The target is a MliC family protein from Phenylobacterium sp., or possibly one domain of it.

Target sequence: MLNPHQPAAVLHCDNGETVEASYADDIAIVRYKNRRHVMRSVISGSGARYVGEGMQWWTKGFDRGTIAPILPGEDVASAEPVTCRAGPPPP

Starting nanobody, numbered sequentially along the chain: EVQLVESGGGLVQPGGSLRLSCAASGRTSSILKMGWFRQAPGQEREFVALIMWSSGNTDYSDSAKGRFTISRDNAKNTVYLQMNSLKPEDTGVYFCAARTILDLNKLYWGQGTQVTVSS

This is the structural model for those sequences.
Amino acid sequence: MLNPHQPAAVLHCDNGETVEASYADDIAIVRYKNRRHVMRSVISGSGARYVGEGMQWWTKGFDRGTIAPILPGEDVASAEPVTCRAGPPPP
Amino acid sequence: EVQLVESGGGLVQPGGSLRLSCAASGRTSSILKMGWFRQAPGQEREFVALIMWSSGNTDYSDSAKGRFTISRDNAKNTVYLQMNSLKPEDTGVYFCAARTILDLNKLYWGQGTQVTVSS
């Protein structure tokens, strides 16, 4: 299911960065700050939360998510999350 | 391609309940999430609720929390929105929406079902 030619979702973050995300089954591939992170879906109270390779990606609604580093030993990232939103491409 | 057909809208008094349905057809195995938006006349569509297809996890707008419940029947490729304690502010056209893994930058939309909450 992870097809490298499928277009990724593109979200623009409040810190000026971009998240590119693609999904298959319980896996998310998230590119952030020019690094690719392979993450797995984990239990969450709402939305869809993915954790892997030192990062947490937590989707909310159809068009946004938050990204944060997750430290060793943490179940949920304690760092301040950055909000990212899908939208029209910039001009 | 995925097609979405809503049903269950109607006229209801304040405090009443309605249950909306949205049946998906076509390439339904690619569905990542499905949910609901609503639109009052002269306003933009606003998010109401969604459900993640694989896990069943849900997400709600602030106005929907505590009053609306989204659920799914994967065998029928259908999502439901149970709306309780309806208020006149809930009046609008309710649209089903889906995100698929085949084009993560596109939303599929139904044609909408009218909900009217009025005395």
């Amino acid at each position: 299911m992870l097809n490298p030619h499928q277009p990724a979702a593109v979200l623009h973050c409040d810190n000026g960065e971009t998240v590119e995300a693609s999904y298959a089954d319980d896996i998310a591939i998230v590119r952030y700050k020019n690094r690719r992170h392979v993450m797995r879906s984990v239990i969450s109270g709402s939305g869809a939360r993915y954790v892997g390779e030192g990062m947490q990606w937590w989707t909310k609604g159809f068009d946004r998510g938050t990204i944060a580093p997750i430290l060793p030993g943490e179940d949920v990232a304690s760092a301040e999350p950055v909000t990212c939103r899908a939208g029209p491409p910039p001009p | 391609e995925v097609q979405l057909v809503e049903s269950g809208g109607g006229l209801v008094q304040p405090g009443g309940s309605l249950r909306l349905s949205c049946a998906a057809s076509g390439r339904t195995s690619s569905i990542l999430k499905m949910g609901w938006f609503r639109q009052a006349p002269g306003q933009e569509r606003e998010f109401v609720a969604l459900i993640m297809w694989s896990s069943g996890n849900t997400d709600y707008s602030d106005s929907a929390k505590g009053r609306f419940t989204i659920s799914r029947d994967n065998a029928k490729n259908t999502v439901y929105l149970q709306m309780n304690s309806l208020k006149p502010e809930d009046t609008g056209v309710y649209f089903c929406a889906a995100r698929t893994i085949l084009d993560l930058n596109k939303l599929y939309w139904g044609q909408g079902t009218q909900v009217t909450v009025s005395s």

Every structure and binding effect described here was computed, and none was measured.

The first variant changed the binder's glycine 35 to proline, in CDR1, and ranked far worse than the starting design, which remained the reference. Gly35 had only grazed the target's Phe62, and with proline the complex had no reliable pose. Proline restricts the backbone and removes its amide hydrogen, so the swap may have disturbed the nanobody's own structure.

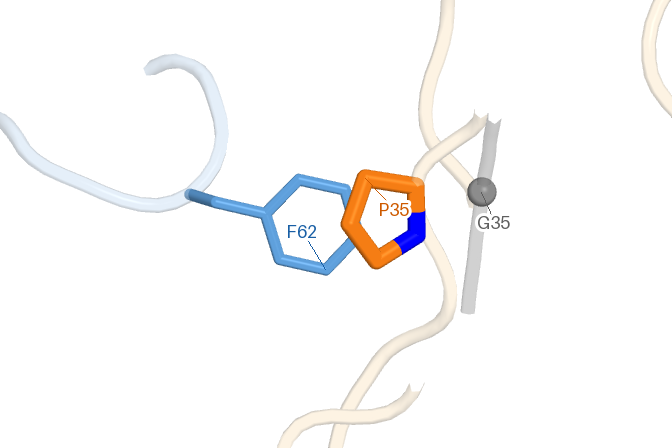
Glycine 35 to proline, overlaid on the reference pose near Phe62, with the old side chain gray, the new one orange and target residues blue. These views use one predicted model apiece and draw its polar contacts as dashes; only those that persist from model to model count as bonds in the text.

Changing methionine 52 to leucine, in CDR2, was predicted to weaken binding. Met52 had rested against the target's Ala48. Leucine kept that contact and added Gly47, but the binder's Leu32 lost its packing on the target's Tyr23. A branched side chain may have seated the binder differently than flexible methionine did.

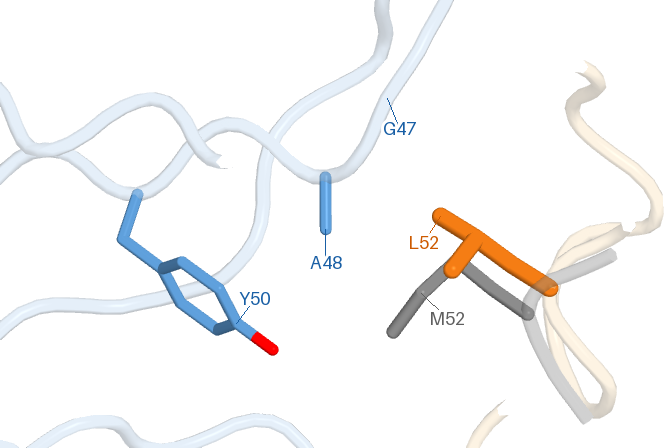
Methionine 52 to leucine, with the target's Gly47, Ala48 and Tyr50.

The next variant combined lysine 33 to tyrosine in CDR1 with alanine 97 to valine and leucine 102 to glutamine in CDR3. It ranked far worse, and its placement was uncertain. Lys33 had hydrogen-bonded to the backbone of the target's Gly61 and packed against Phe62, whereas Ala97 merely brushed Phe62 and Leu102 brushed Gln6 and Pro7. Losing the lysine was a plausible cause, though it was not tested separately here.

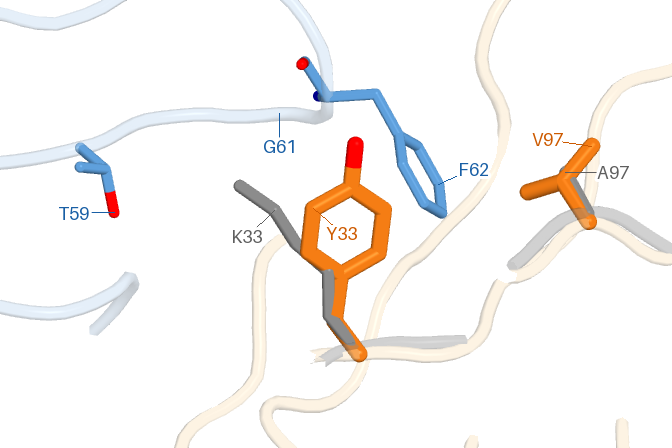
Lysine 33 to tyrosine and alanine 97 to valine, overlaid on the reference pose by the target's Thr59, Gly61 and Phe62.

Lysine 33 to glycine, together with isoleucine 101 to leucine and leucine 104 to isoleucine in CDR3, was expected to hurt badly. No dependable pose emerged. Glycine removed the side chain that had reached the target's Gly61 and Phe62. Ile101 had been marginal, but Leu104 had lain against the target's Ala8, Ala9, Ser22 and Tyr23, so separate parts of the interface were altered at once.

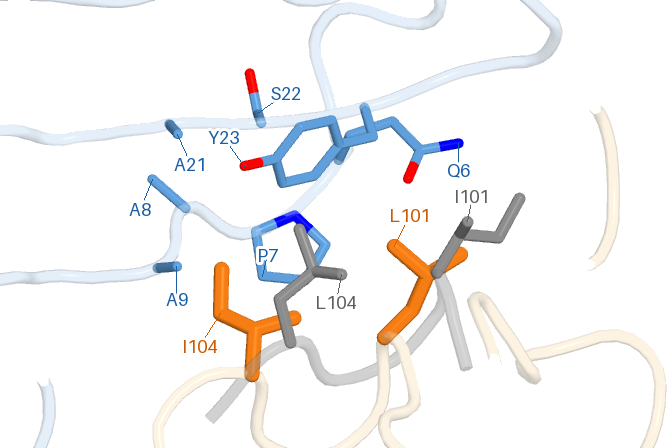
Leucine 104 to isoleucine and isoleucine 101 to leucine, near the target's Gln6 to Ala9 and Ala21 to Tyr23.

On its own, leucine 104 to alanine was predicted to weaken binding greatly. The binder no longer had a well-defined position. Alanine's methyl group probably covered too little of the surface that leucine had occupied between the target's Ala8 and Ala9 and its Ser22 and Tyr23.

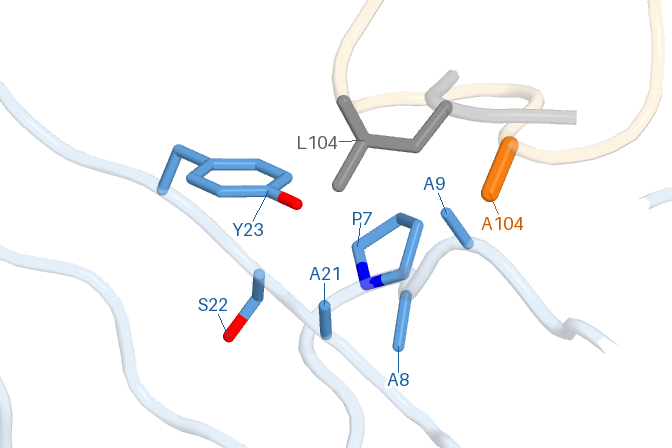
Leucine 104 to alanine, beside the target's Pro7 to Ala9 and Ala21 to Tyr23.

A variant carrying aspartate 59 to alanine, in CDR2, ranked far below the reference and could not be placed with confidence. Asp59 had packed on the target's Gly47 and hydrogen-bonded to the backbone of Gly61. A carboxylate can accept a hydrogen bond from a backbone amide and a methyl group cannot, which suggested that this short polar side chain was an anchor.

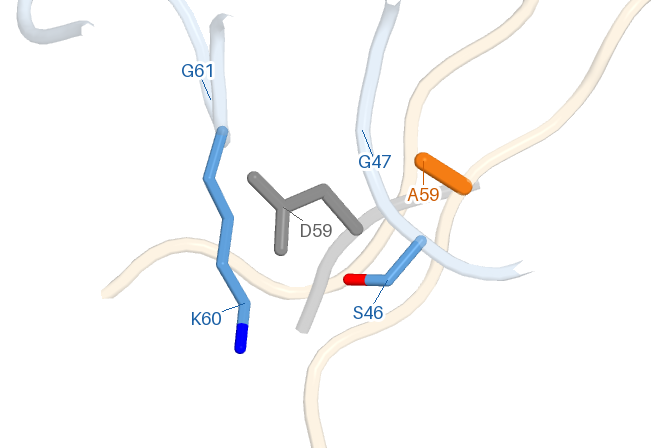
Aspartate 59 to alanine, with the target's Ser46, Gly47, Lys60 and Gly61.

Asparagine 57 to lysine and threonine 58 to glycine in CDR2, made with isoleucine 101 to glycine, were expected to hurt severely. The pose became uncertain. Asn57 had hydrogen-bonded to the target's Ser44 and to the backbone of Ser44 and Gly47, while Thr58 paired backbone to backbone with Gly47. Lysine lacks asparagine's compact amide, and the glycines may have loosened the loops, but these effects could not be separated.

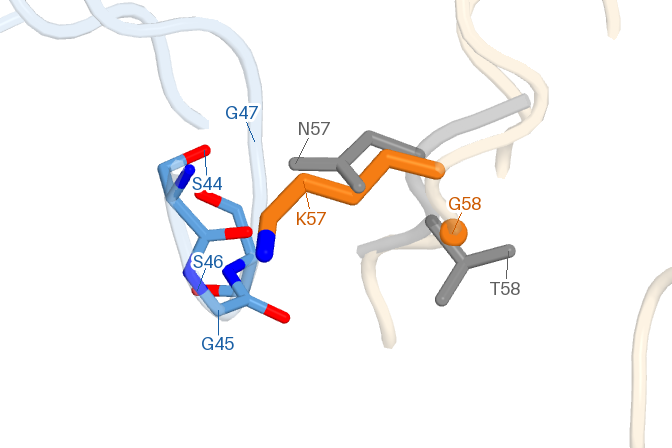
Asparagine 57 to lysine and threonine 58 to glycine, overlaid on the reference pose along the target's Ser44 to Gly47.

Another variant joined leucine 50 to tyrosine in CDR2 with alanine 97 to glycine and leucine 104 to tyrosine, and it ranked much worse. It had no reliable pose. Leu50 had fitted against the target's Gly61 and Phe62, and Leu104 against the patch around Ala9. Either aromatic ring may have been too bulky, and an effect of the glycine could not be excluded.

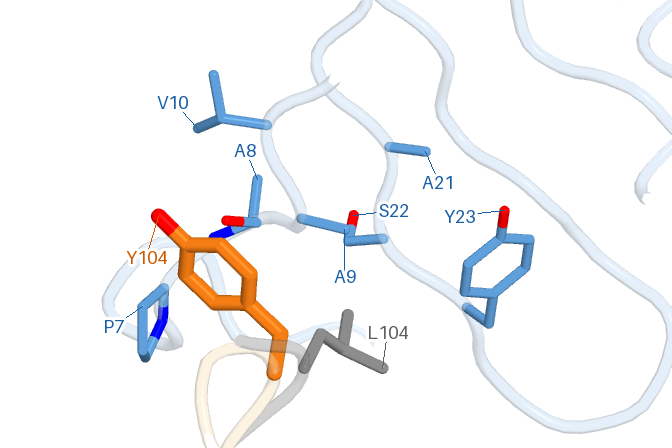
Leucine 104 to tyrosine, overlaid on the reference pose near the target's Pro7 to Val10 and Ala21 to Tyr23.

Leucine 50 to isoleucine alone was predicted to weaken binding sharply. The arrangement of the complex was again unresolved. Isoleucine matches leucine in size and hydrophobicity but branches closer to the backbone, so packing against the target's Gly61 and Phe62 apparently depended on shape.

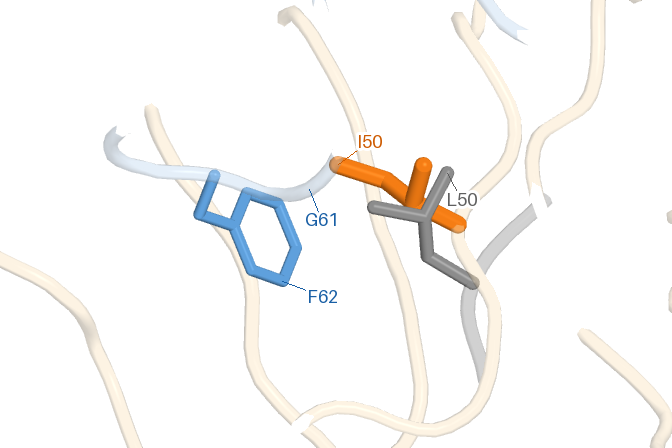
Leucine 50 to isoleucine, beside the target's Gly61 and Phe62.

The swap of leucine 107 to isoleucine, in CDR3, ranked worse. Both side chains packed on the target's Phe62, and the binder's Ala97 now did so too, but its Asn57 lost the hydrogen bond to the target's Gly47 backbone. A small shift around Phe62 may have carried over to CDR2.

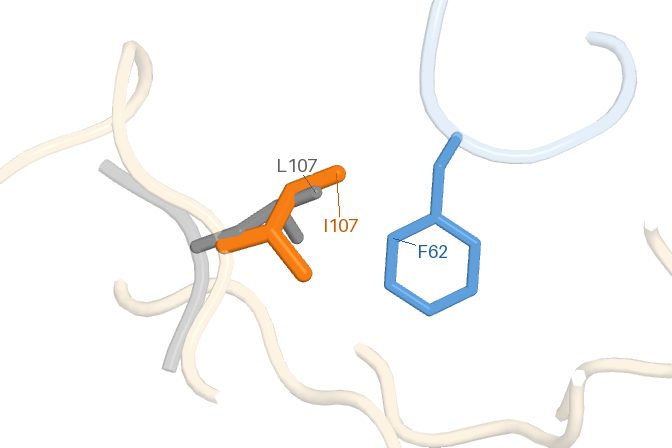
Leucine 107 to isoleucine, next to the target's Phe62.

Serine 54 to glutamate in CDR2, leucine 102 to phenylalanine and leucine 104 to proline were together predicted to strengthen binding, and this variant became the reference with all three swaps. Ser54 had made no consistent contact, whereas Glu54 lay against the target's Asp25, despite their like charges. Phe102 packed on the target's Gln6, which leucine had only skimmed. Pro104 kept the target's Ala8 and Ala9, gave up Ser22 and Tyr23, and gained Pro7. The binder's Ala97 and Asn105 also gained packing, on the target's Phe62 and Ala9 respectively. Proline may have stiffened CDR3 while still offering a nonpolar surface, but the gain could not be assigned to any one swap.

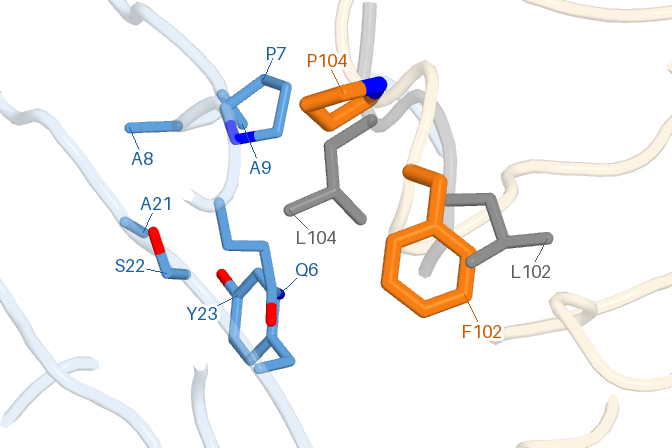
Leucine 104 to proline and leucine 102 to phenylalanine, with the target's Gln6 to Ala9 and Ala21 to Tyr23.

Glutamate 54 to arginine, with aspartate 103 to glutamate and asparagine 105 to isoleucine in CDR3, ranked far worse than the new reference. No trustworthy pose was found. Arginine might have complemented the target's Asp25, and Asp103 had no regular contact to lose. Asn105, however, had hydrogen-bonded to the backbone of the target's Ala8 and Val10, which an isoleucine side chain cannot do. That loss could have masked any benefit from reversing the charge.

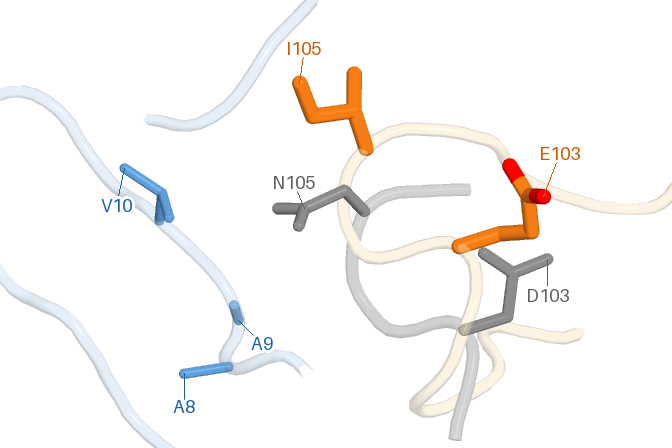
Asparagine 105 to isoleucine and aspartate 103 to glutamate, near the target's Ala8, Ala9 and Val10.

Changing lysine 33 to methionine was expected to hurt greatly. Methionine still packed on the target's Phe62, but the hydrogen bond to the Gly61 backbone disappeared. The binder's Arg99 and Phe102 also lost their packing on the target's Phe62 and Gln6, respectively. Since methionine resembles lysine's nonpolar stem, the charged amino tip seemed to be what mattered. The tyrosine and glycine variants had lacked it too.

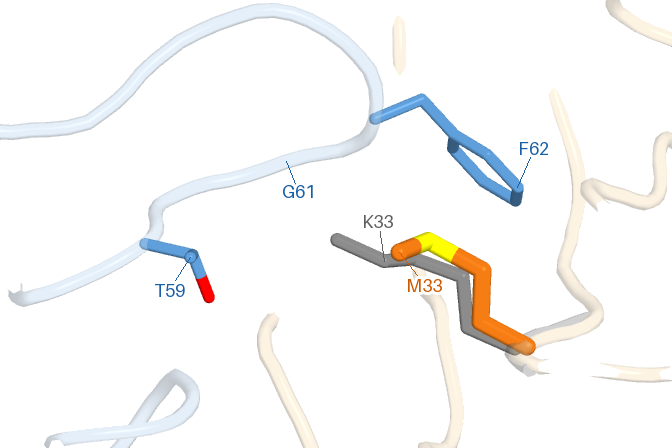
Lysine 33 to methionine, with the target's Thr59, Gly61 and Phe62.

A variant with asparagine 57 to serine, arginine 99 to isoleucine in CDR3 and proline 104 to valine ranked far worse and lacked a settled pose. Arg99 had both packed on the target's Phe62 and hydrogen-bonded to its backbone, a dual role that isoleucine's side chain cannot fill. Serine may have been too short to bridge the target's Ser44 and Gly47, and valine gave up proline's rigidity. Any of these could have contributed.

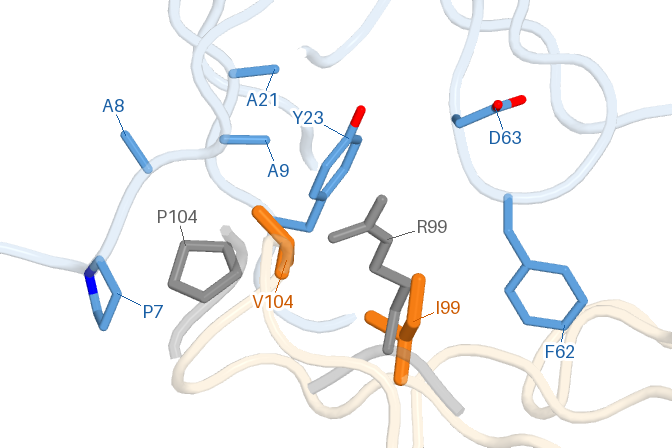
Proline 104 to valine and arginine 99 to isoleucine, among target residues including Pro7 to Ala9, Tyr23, Phe62 and Asp63.

Aspartate 59 to tyrosine was predicted to weaken binding by a wide margin, and the binder's position became uncertain. In the reference, Asp59 lay against the target's Gly47 and Lys60 and bonded to the Gly61 backbone. With both small alanine and large tyrosine faring poorly, the likely requirement was a hydrogen-bond acceptor at aspartate's reach.

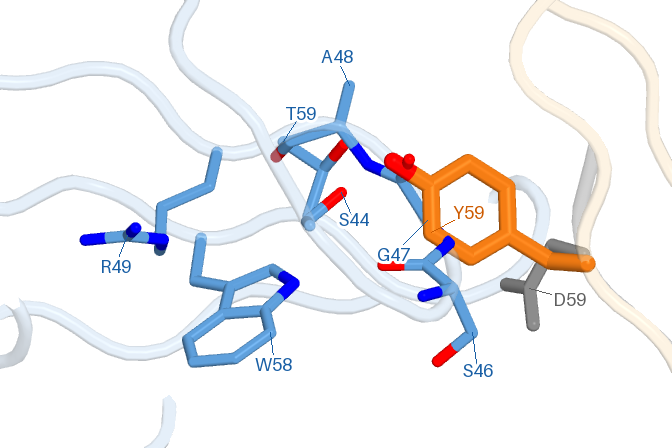
Aspartate 59 to tyrosine, overlaid on the reference pose near the target's Ser44, Ser46 to Arg49, Trp58 and Thr59.

The single swap of asparagine 105 to threonine ranked far worse, with no dependable pose. Threonine is polar, but its hydroxyl sits closer to the main chain than asparagine's amide. It probably could not span the backbone of the target's Ala8 and Val10 as the amide had, with its separate donor and acceptor groups.

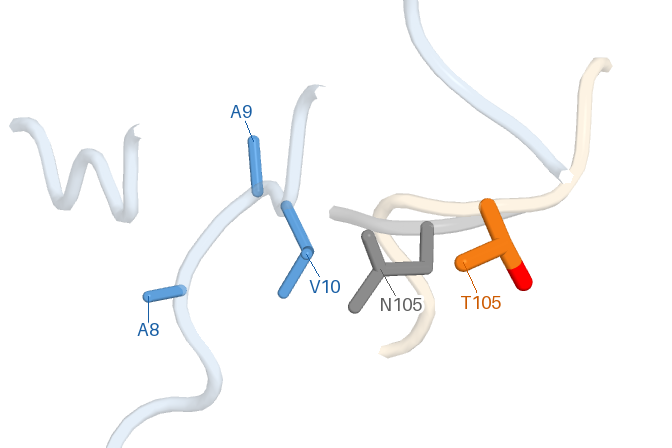
Asparagine 105 to threonine, beside the target's Ala8, Ala9 and Val10.

Combining asparagine 57 to isoleucine, proline 104 to lysine and asparagine 105 to phenylalanine was expected to hurt badly. The complex could not be modelled with confidence. Both asparagines, which had bonded to target backbone, became nonpolar, and a flexible charged residue replaced the proline that had rested on the target's Pro7, Ala8 and Ala9. The result fitted the earlier losses without isolating a cause.

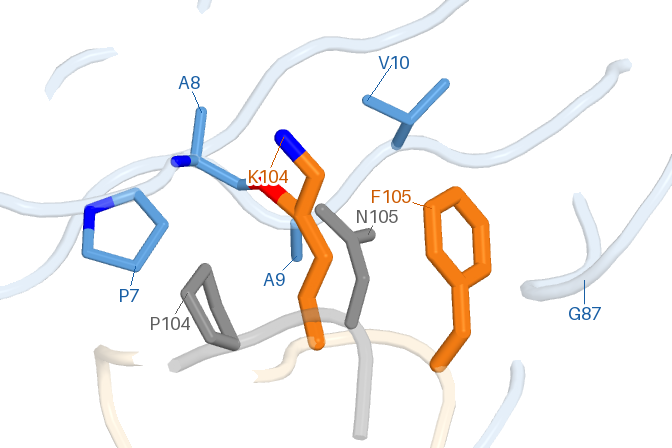
Proline 104 to lysine and asparagine 105 to phenylalanine, with the target's Pro7 to Val10 and Gly87.

With alanine 98 to tryptophan, in CDR3, the design ranked far worse. Tryptophan, like alanine, made only glancing contact with the target's Phe62, while the binder's Asn57 lost its hydrogen bond to the target's Ser44. The contacts did not explain so large a drop, although the bulky ring may have strained the base of the loop.

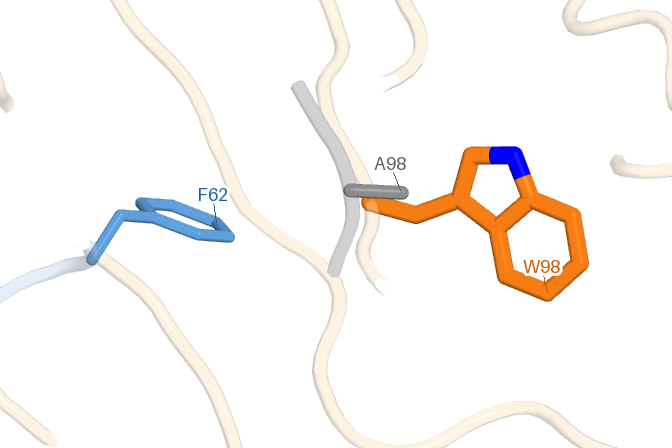
Alanine 98 to tryptophan, near the target's Phe62.

Returning phenylalanine 102 to leucine was predicted to strengthen binding, and this variant became the reference. Phenylalanine's packing on the target's Gln6 gave way to a light touch on Pro7, and the binder's Asn105 stopped packing on the target's Ala9. These losses did not account for the improvement, but the result indicated that the earlier gain had not required phenylalanine.

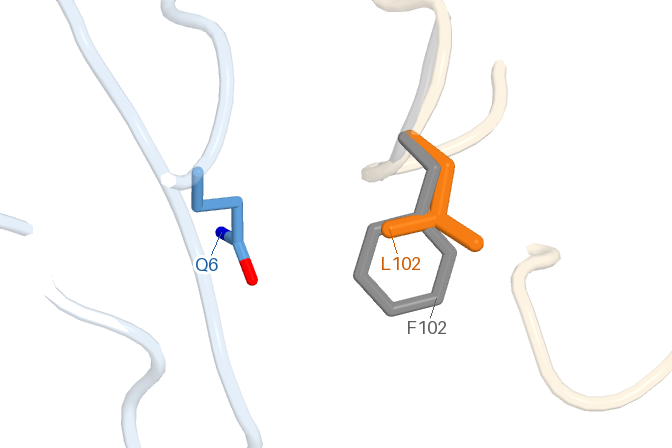
Phenylalanine 102 to leucine, beside the target's Gln6.

That last variant was the best overall and ranked far better than the start, with moderate confidence in its modelled interface. It retained only serine 54 to glutamate and leucine 104 to proline, neither of which had been tested alone.

Final sequence: EVQLVESGGGLVQPGGSLRLSCAASGRTSSILKMGWFRQAPGQEREFVALIMWESGNTDYSDSAKGRFTISRDNAKNTVYLQMNSLKPEDTGVYFCAARTILDPNKLYWGQGTQVTVSS

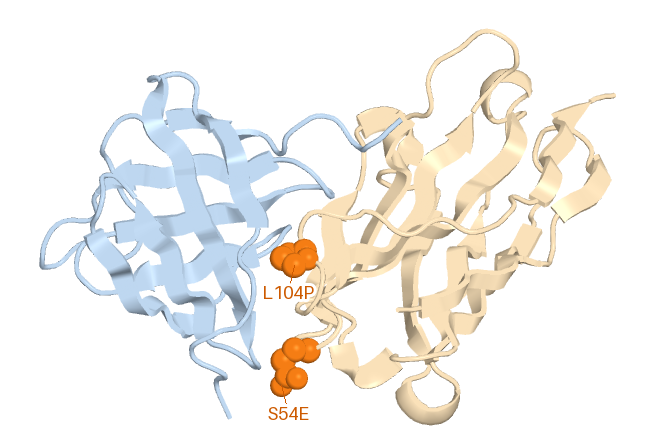
The final complex, with the target pale blue, the binder pale orange and the side chains that differ from the start as orange spheres.

The predictions favored a binder that enclosed the target's Phe62 in closely fitted side chains: Phe37 and Phe47 of the framework, Leu50, Ala97, Leu107 and the stems of Lys33 and Arg99. They also favored polar groups placed to meet exposed target backbone. Lys33 and Asp59 bonded to the target's Gly61, Asn57 and the Thr58 backbone to its Gly47, and Asn105 to its Ala8 and Val10. Arg99 bonded to the target's Phe62 backbone and, in the final design, formed a salt bridge with Asp63. Single swaps gave the clearest support for lysine at binder position 33, leucine at 50, aspartate at 59 and asparagine at 105.

Around these anchors, the preferred design had flexible Met52 on the target's Ala48, nonpolar Leu32 and Ile101 on its Tyr23, and Pro104 on its Pro7 to Ala9, with leucine rather than phenylalanine at 102. The binder's Glu54 was compatible with a better ranking, but its like charge beside the target's Asp25 was not shown to help. The predictions argued against removing the backbone-bonding groups, exchanging leucine for isoleucine around the target's Phe62, trimming binder position 104 to alanine, and placing proline at 35 or tryptophan at 98.